# Substitutions in a nanobody against fungal FK506-binding protein 2

The site on fungal FK506-binding protein 2 mixes aromatic and aliphatic side chains with exposed backbone and charges of both signs. A binder has to bury the greasy surface without leaving those polar groups stranded. All structures and binding effects described here were computed, not observed.

Target: MRVPIITTLLTLALTGLSQAASLGVETTHGVECNRKTTKGDTVKMHYRGTLAEDGSQFDASYDRGTPFKFKLGAGRVIKGWDEGLLDMCVGEKRTLTIPPEYGYGDRGIGPIPGGATLIFQTELLEIEGVPKDEL

Starting nanobody: QVQLQESGGGLVQAGGSLRLSCAASGTISSDSRMGWYRQAPGKEREFVAAISSSGTTHYADSVKGRFTISRDNAKNTVYLQMNSLKPEDTAVYYCAVYSLIMSGDIALTYWGQGTQVTVSS

A model of the two together, with the target as the first chain:
Amino acid sequence: MRVPIITTLLTLALTGLSQAASLGVETTHGVECNRKTTKGDTVKMHYRGTLAEDGSQFDASYDRGTPFKFKLGAGRVIKGWDEGLLDMCVGEKRTLTIPPEYGYGDRGIGPIPGGATLIFQTELLEIEGVPKDEL
Amino acid sequence: QVQLQESGGGLVQAGGSLRLSCAASGTISSDSRMGWYRQAPGKEREFVAAISSSGTTHYADSVKGRFTISRDNAKNTVYLQMNSLKPEDTAVYYCAVYSLIMSGDIALTYWGQGTQVTVSS
Repeated sequence: MRVPIITTLLTLALTGLSQAASLGVETTHGVECNRKTTKGDTVKMHYRGTLAEDGSQFDASYDRGTPFKFKLGAGRVIKGWDEGLLDMCVGEKRTLTIPPEYGYGDRGIGPIPGGATLIFQTELLEIEGVPKDEL
Repeated sequence: QVQLQESGGGLVQAGGSLRLSCAASGTISSDSRMGWYRQAPGKEREFVAAISSSGTTHYADSVKGRFTISRDNAKNTVYLQMNSLKPEDTAVYYCAVYSLIMSGDIALTYWGQGTQVTVSS
């Protein structure tokens, strides 16, 4: 044995790790506020979701006329939303670029193919239970 | 829980038409989609079409212009009108209910038992 197995295995493990794309978070309309979203907040969002590959829309709350309500940071939504919508002011808009590791992975769902990167335009409408004077 | 019942499958000659129906029982959230997947022998299940409660539709490229999905919200029923059928459309067609955005331990997709569509050449 000319080369230590541990050194070879560590080198192969490091070179074998896929480089995961990072979550993209871009504020498209900024708002100054005193109260930003945190883990555990119940929030109401408008959104439009498109595939990065071809720009096709797969979902939009605007088409239903009702905002989407969920508990932030609680594993109730895809990882890209739970991480990308923290520290957000009411009235703020963000574009999220969600690689598959932060979305639906290799399997996809419905019209979203496996391995898809998702683009979400989001708008925070409300943090439930927060008085208007604290925003 | 949601139960889904498909109907309307059968044997049809190429160029023909079929209409599939899927009735849902139980409570379906307004954020859910109803739609269709299909699985040919030896192939993976693939998305065909879906419709939201507001009537927004999505189609796989392979069926655009030939298939039309529609929904009767009062009956919790979706329909798939399949026109200009081809032998490659032969598959078991599954009704599905799913929600986008949601994750975690909650089931993301509910499935029917399937209905066979066979298109002869």

Numbering is sequential along each chain, without antibody conventions. Each trial was built on and compared with the best design so far, called the reference.

## Trial 1: R to D at position 33, T to S at position 109

With these substitutions installed, the nanobody was predicted to be a far superior binder. In CDR1, R33 had formed a salt bridge with target D59 but sat close to the like charge of target R64. D33 paired with R64 instead, taking over from binder D31, and relief of the repulsion plausibly helped. Position 109 in CDR3 had no steady contact in either form, though its contribution was not separated out. Both substitutions were carried forward.

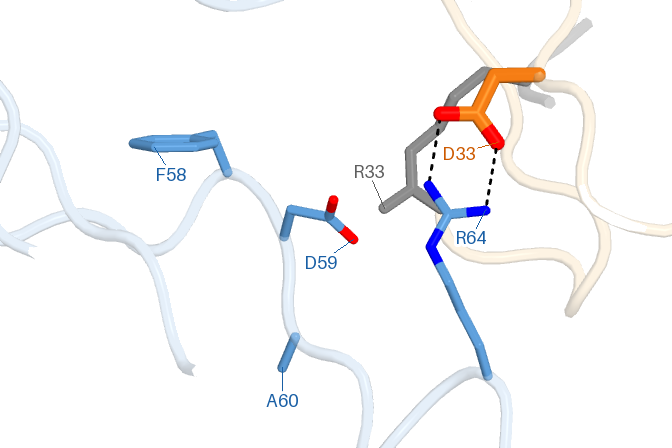
R to D at position 33 near target D59 and R64, with the old side chain gray, the new one orange and target residues blue. Dashes in these pictures mark polar contacts in a single prediction; some don't hold up in repeat predictions, and the text doesn't count them.

## Trial 2: Y to Q at position 98, I to S at position 101

Once this pair was adopted, the model bound the target far more loosely and gave no reliable pose. In CDR3, Y98 had covered target I109, G110 and P111, while I101 filled a pocket of target Y47, F68, V77, W81 and F120. Polar replacements probably suited these nonpolar surfaces poorly.

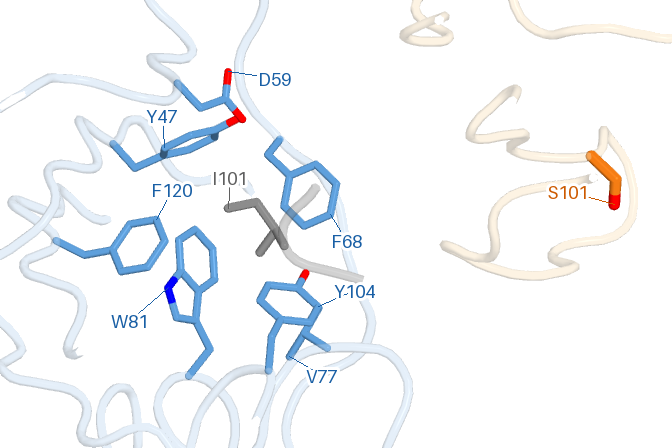
I to S at position 101, overlaid on the earlier pose, amid target Y47, F68, V77 and W81.

## Trial 3: Y to F at position 98

After this substitution, the binder was predicted to hold on about as tightly as the reference. F98 lay against the same target I109, G110 and P111, suggesting that the hydroxyl was dispensable. The reference kept Y98.

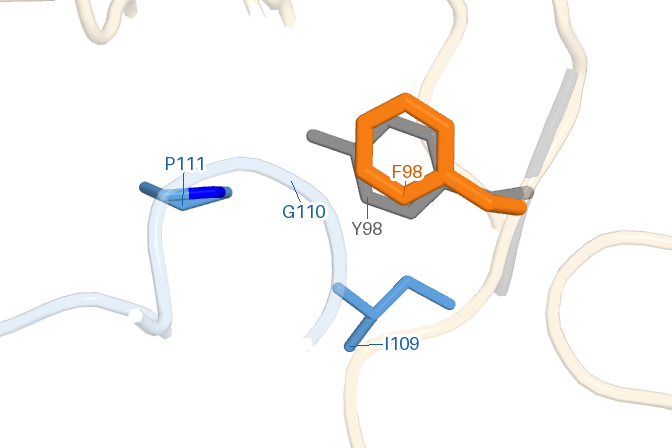
Y to F at position 98 beside target I109, G110 and P111.

## Trial 4: S to Y at position 103, A to L at position 107

Per the model, binding with these two moved sharply downward, and the pose became uncertain. Binder S103 had hydrogen-bonded to the backbone of target G75 and R76, while binder A107 only grazed target Y104 and I109. Either larger side chain may have crowded CDR3.

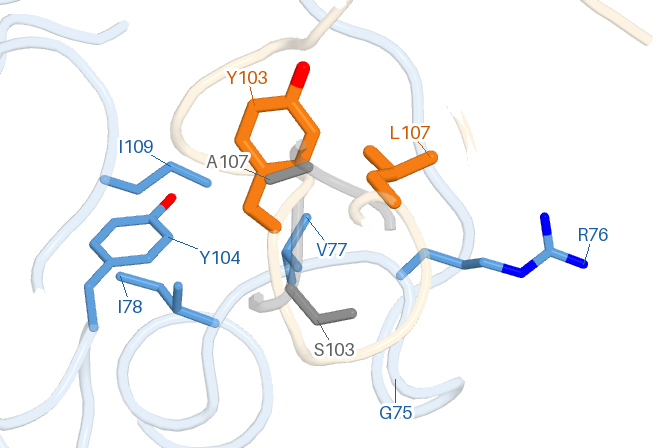
S to Y at position 103 and A to L at position 107, near target G75–I78, Y104 and I109.

## Trial 5: D to P at position 33, I to A at position 101

This pair was predicted to make a far inferior binder. P33 touched target D59 but gave up the salt bridge to target R64. A101 still reached target Y47, F68 and W81, yet lost V77, F120 and the hydrogen bond to Y104. The lost charge pair and the underfilled pocket could each have contributed.

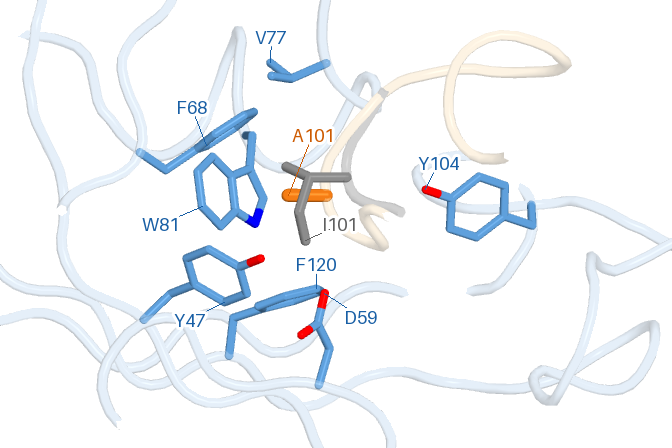
I to A at position 101 among target Y47, F68, V77, W81 and F120.

## Trial 6: S to D at position 99, I to A at position 101

With both adopted, the binder was expected to bind far more loosely, and it could not be placed with confidence. Binder S99 had only brushed target Y104. Aspartate put a charge near a pocket that alanine presumably filled less well, and the two effects could not be separated.

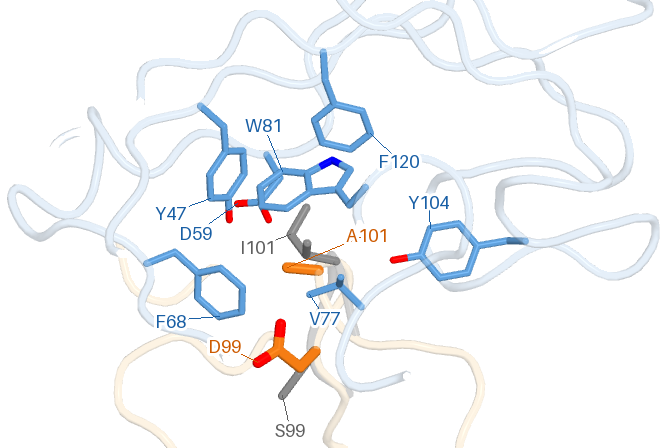
S to D at position 99 and I to A at position 101, near target Y47, W81 and Y104.

## Trial 7: D to N at position 33, L to F at position 100

After these substitutions, the modelled hold was far looser than the reference's. In CDR3, L100 had contacted target D59, and F100 added target F58, P111 and I112 plus a backbone hydrogen bond to Y104. Neutral N33, however, lost the salt bridge to target R64. That loss may have outweighed the extra packing, or the ring may itself have fitted badly.

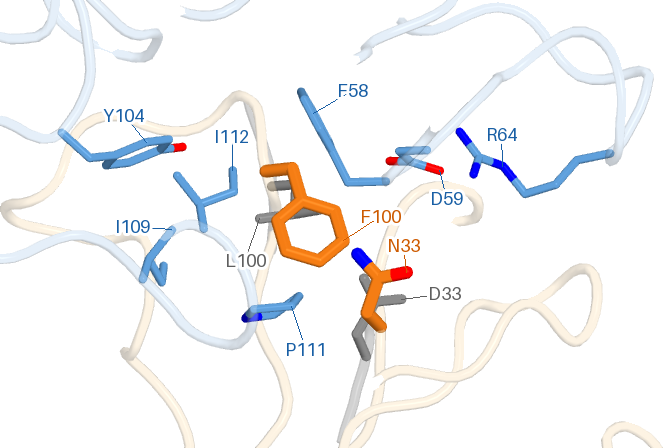
D to N at position 33 and L to F at position 100, near target F58, D59, R64 and P111.

## Trial 8: T to R at position 56

Predicted binding moved downward with this CDR2 substitution. T56 had no steady partner, and R56 gained a salt bridge to target D63. Meanwhile binder D31 and D33 lost their bonds to target R64, and binder S54 lost its hydrogen bond to the D63 backbone. The new ion pair apparently cost more than it supplied.

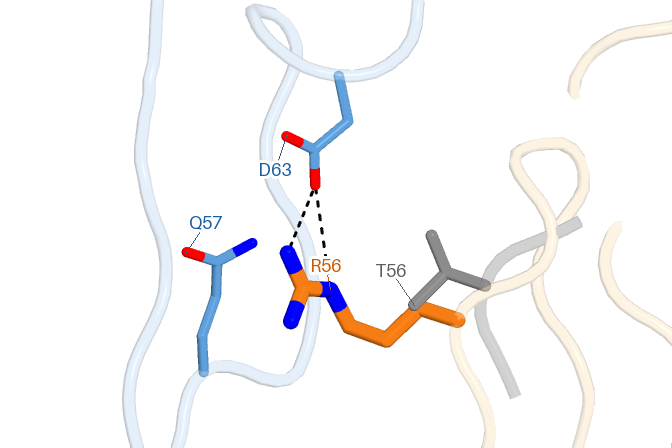
T to R at position 56 beside target Q57 and D63.

## Trial 9: S to I at position 103, G to P at position 104

With these installed, the model gave a far inferior binder. I103 kept the backbone pairing with target R76 and rested against R76 and V77, but lost serine's hydrogen bond to target G75. Binder P104 pressed on target Y104, which glycine had scarcely reached. The missing hydroxyl or proline's restricted backbone could have been responsible.

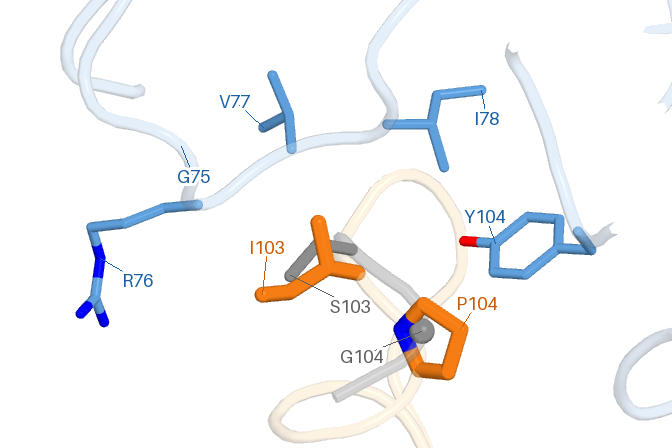
S to I at position 103 and G to P at position 104, near target G75–I78 and Y104.

## Trial 10: Y to L at position 98

Once leucine was adopted, predicted binding was far looser, with no dependable pose. Phenylalanine had been tolerated here, so hydrophobicity alone seemed insufficient. Target I109, G110 and P111 probably called for the flat face of a ring.

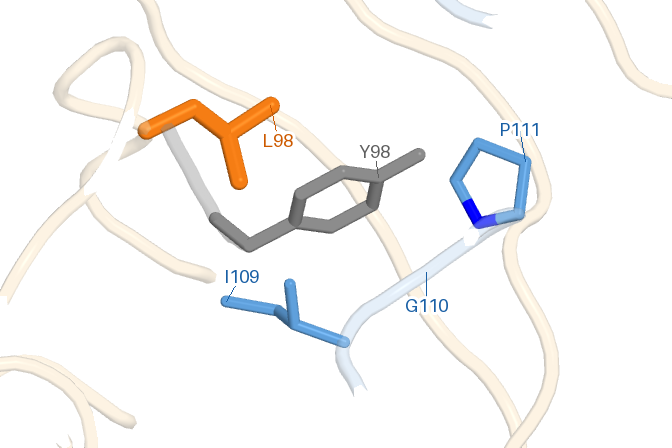
Y to L at position 98 beside target I109, G110 and P111.

## Trial 11: Y to R at position 98, I to E at position 101

After this pair, the binder was expected to hold on far more loosely, and its placement was unresolved. Arginine removed the ring from the target's I109–P111 loop, and glutamate offered a charge to the aromatic pocket. Burying either charge would likely have been costly.

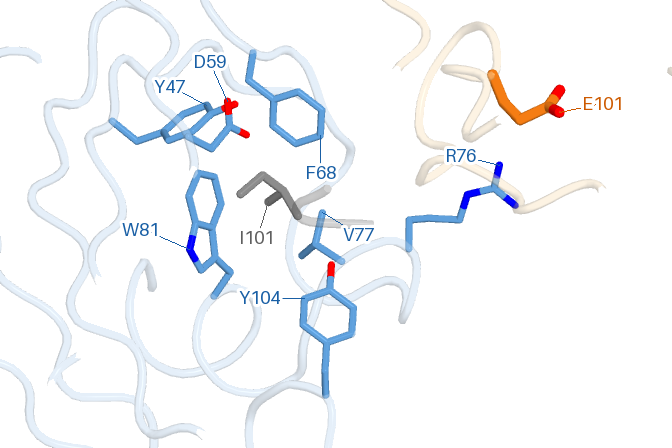
I to E at position 101, overlaid on the earlier pose, amid target Y47, F68, V77 and W81.

## Trial 12: S to G at position 103, L to W at position 108

Per the model, these two sent binding steeply downward and left no trustworthy pose. Glycine removed the hydroxyl near target G75 and may have loosened CDR3. Tryptophan added bulk where binder L108 had only skimmed target I109. Neither effect was isolated.

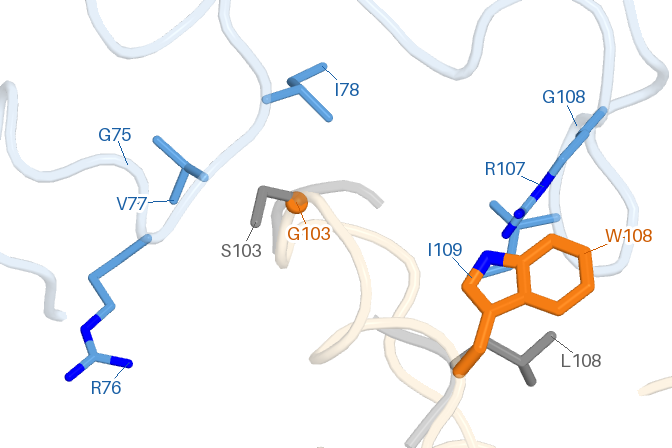
S to G at position 103 and L to W at position 108, near target G75–I78 and R107–I109.

## Trial 13: S to D at position 54, I to V at position 101

With both installed, the nanobody was a far inferior binder in the model, without a settled pose. Binder S54 had hydrogen-bonded to the backbone of target D63, so aspartate risked setting acid beside acid. Valine also took one carbon out of the pocket, though it could not be blamed on this evidence alone.

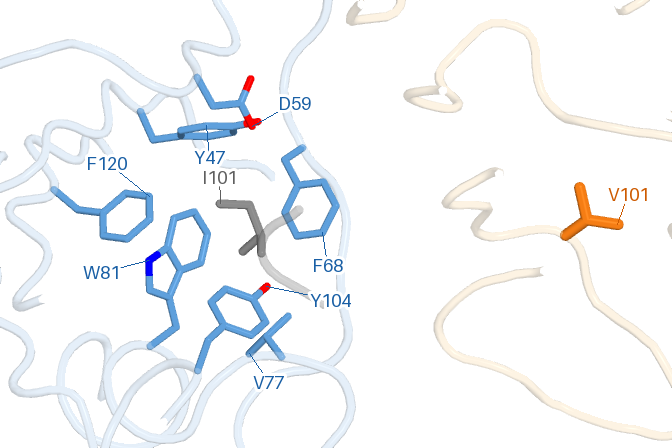
I to V at position 101, overlaid on the earlier pose, amid target Y47, F68, W81 and F120.

## Trial 14: M to F at position 102

Once this CDR3 substitution was made, the binder was predicted to bind far more loosely. F102 kept methionine's contact with target F68 and its backbone hydrogen bond to target Y104, losing only the contact with target R76. So small a difference hardly explained the drop, although a rigid ring may have been awkward here.

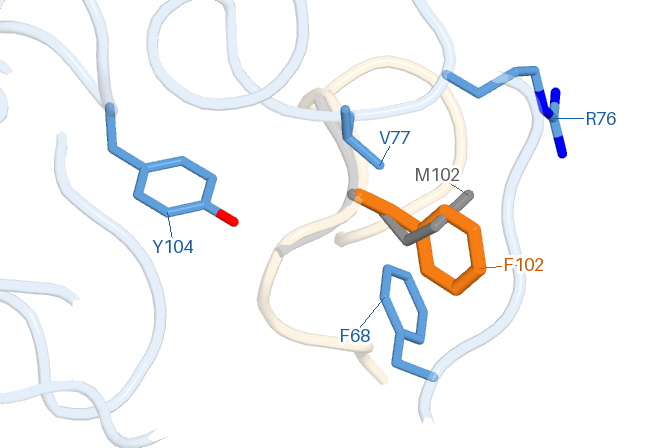
M to F at position 102 near target F68, R76 and Y104.

## Trial 15: L to R at position 100, S to G at position 103

After these substitutions, the computed hold was far looser than the reference's, and no convincing pose emerged. Binder L100 had lain against target D59, but any attraction between arginine and that acid did not suffice. A charge near the pocket, the loss of the binder's S103 hydroxyl, or both may have hurt.

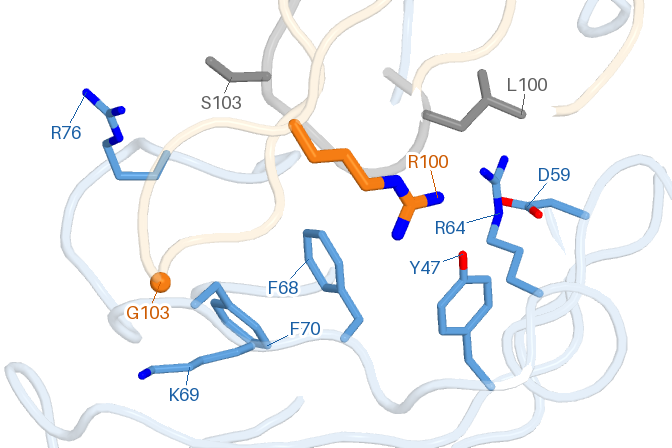
L to R at position 100 and S to G at position 103, overlaid on the earlier pose, near target D59, R64, F68 and R76.

## Trial 16: Y to F at position 98, I to G at position 106

Per the model, binding with this pair moved upward. F98 stayed against target I109 and G110, G106 gave up isoleucine's contact with target R76, and binder S99 gained a backbone hydrogen bond to target Y104. Since F98 alone had been neutral, the gain probably came from glycine or the combination, perhaps by letting CDR3 settle differently. Both substitutions entered the reference.

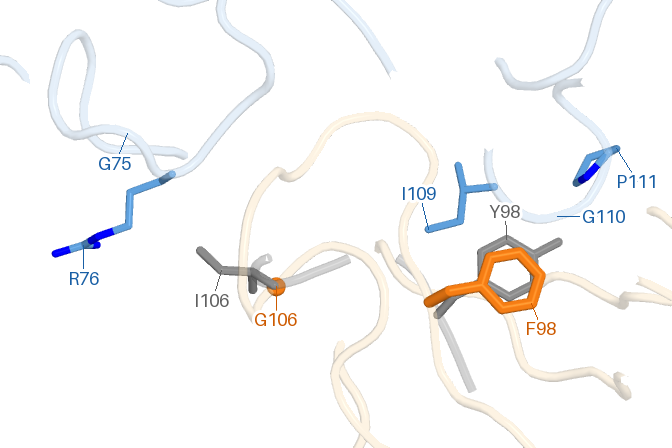
Y to F at position 98 and I to G at position 106, near target R76 and I109–P111.

## Trial 17: L to N at position 108

With asparagine installed, the nanobody was predicted to be an inferior binder. Binder L108 had made only glancing contact with target I109, N108 had no steady partner, and binder I101 even regained target F120. These contacts did little to explain the result, but leucine may have supported the shape of CDR3.

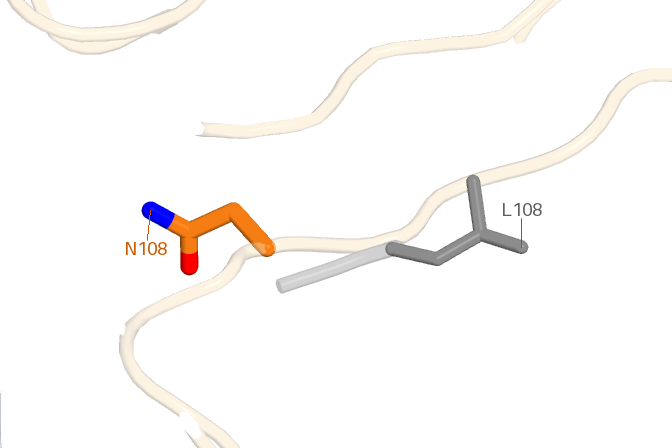
L to N at position 108, with the old binder overlaid on the new pose and no target residue close enough to draw.

## Trial 18: M to R at position 102

Once arginine was adopted, the model bound the target more tightly. Like methionine, R102 lay against target F68 and hydrogen-bonded through its backbone to target Y104. No new salt bridge appeared, so the contacts left the gain unexplained. Set beside phenylalanine, the result suggested a preference for a long, flexible side chain. R102 was kept.

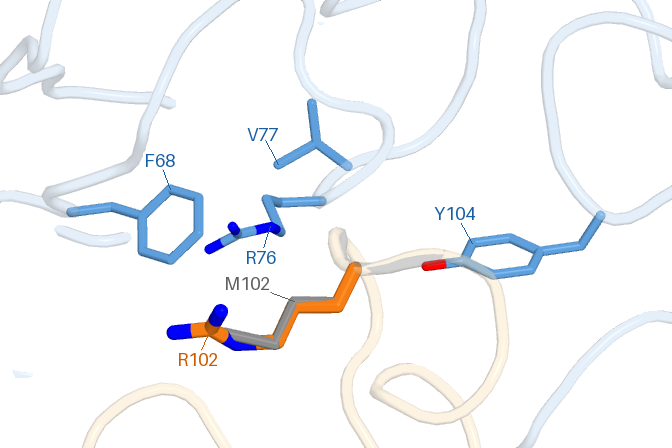
M to R at position 102 near target F68, R76 and Y104.

## What the target wants

The best design overall came from trial 18 and carried D33, F98, R102, G106 and S109. It had a confidently modelled interface and was predicted to bind far better than the starting nanobody.

Final nanobody: QVQLQESGGGLVQAGGSLRLSCAASGTISSDSDMGWYRQAPGKEREFVAAISSSGTTHYADSVKGRFTISRDNAKNTVYLQMNSLKPEDTAVYYCAVFSLIRSGDGALSYWGQGTQVTVSS

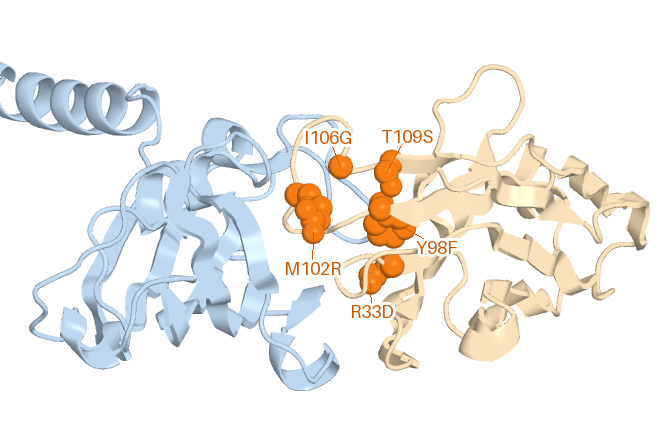
The final complex, with the target pale blue, the binder pale orange and side chains that differ from the start as orange spheres.

The predictions favor an interface centered on CDR3. Binder I101 fills the pocket of target Y47, F68, V77 and W81, with binder L100 alongside and S103 hydrogen-bonding to the target's G75–V77 backbone. These three were changed only in pairs with other substitutions, so their individual importance is inferred. Binder position 98 needs an aromatic ring against target I109–P111, a loop also held by framework Y37 and F47. Position 102 favors flexible arginine, 106 does well as glycine alongside F98, and 108 is best left as leucine. At the rim, the model favors an acid at binder position 33 facing target R64, and binder S54 against the backbone of target D63.

The predictions argue against smaller or polar residues at binder position 101, nonaromatic ones at 98, phenylalanine at 102, replacing S103, and adding a salt bridge at the expense of the existing bonds to target D63 and R64.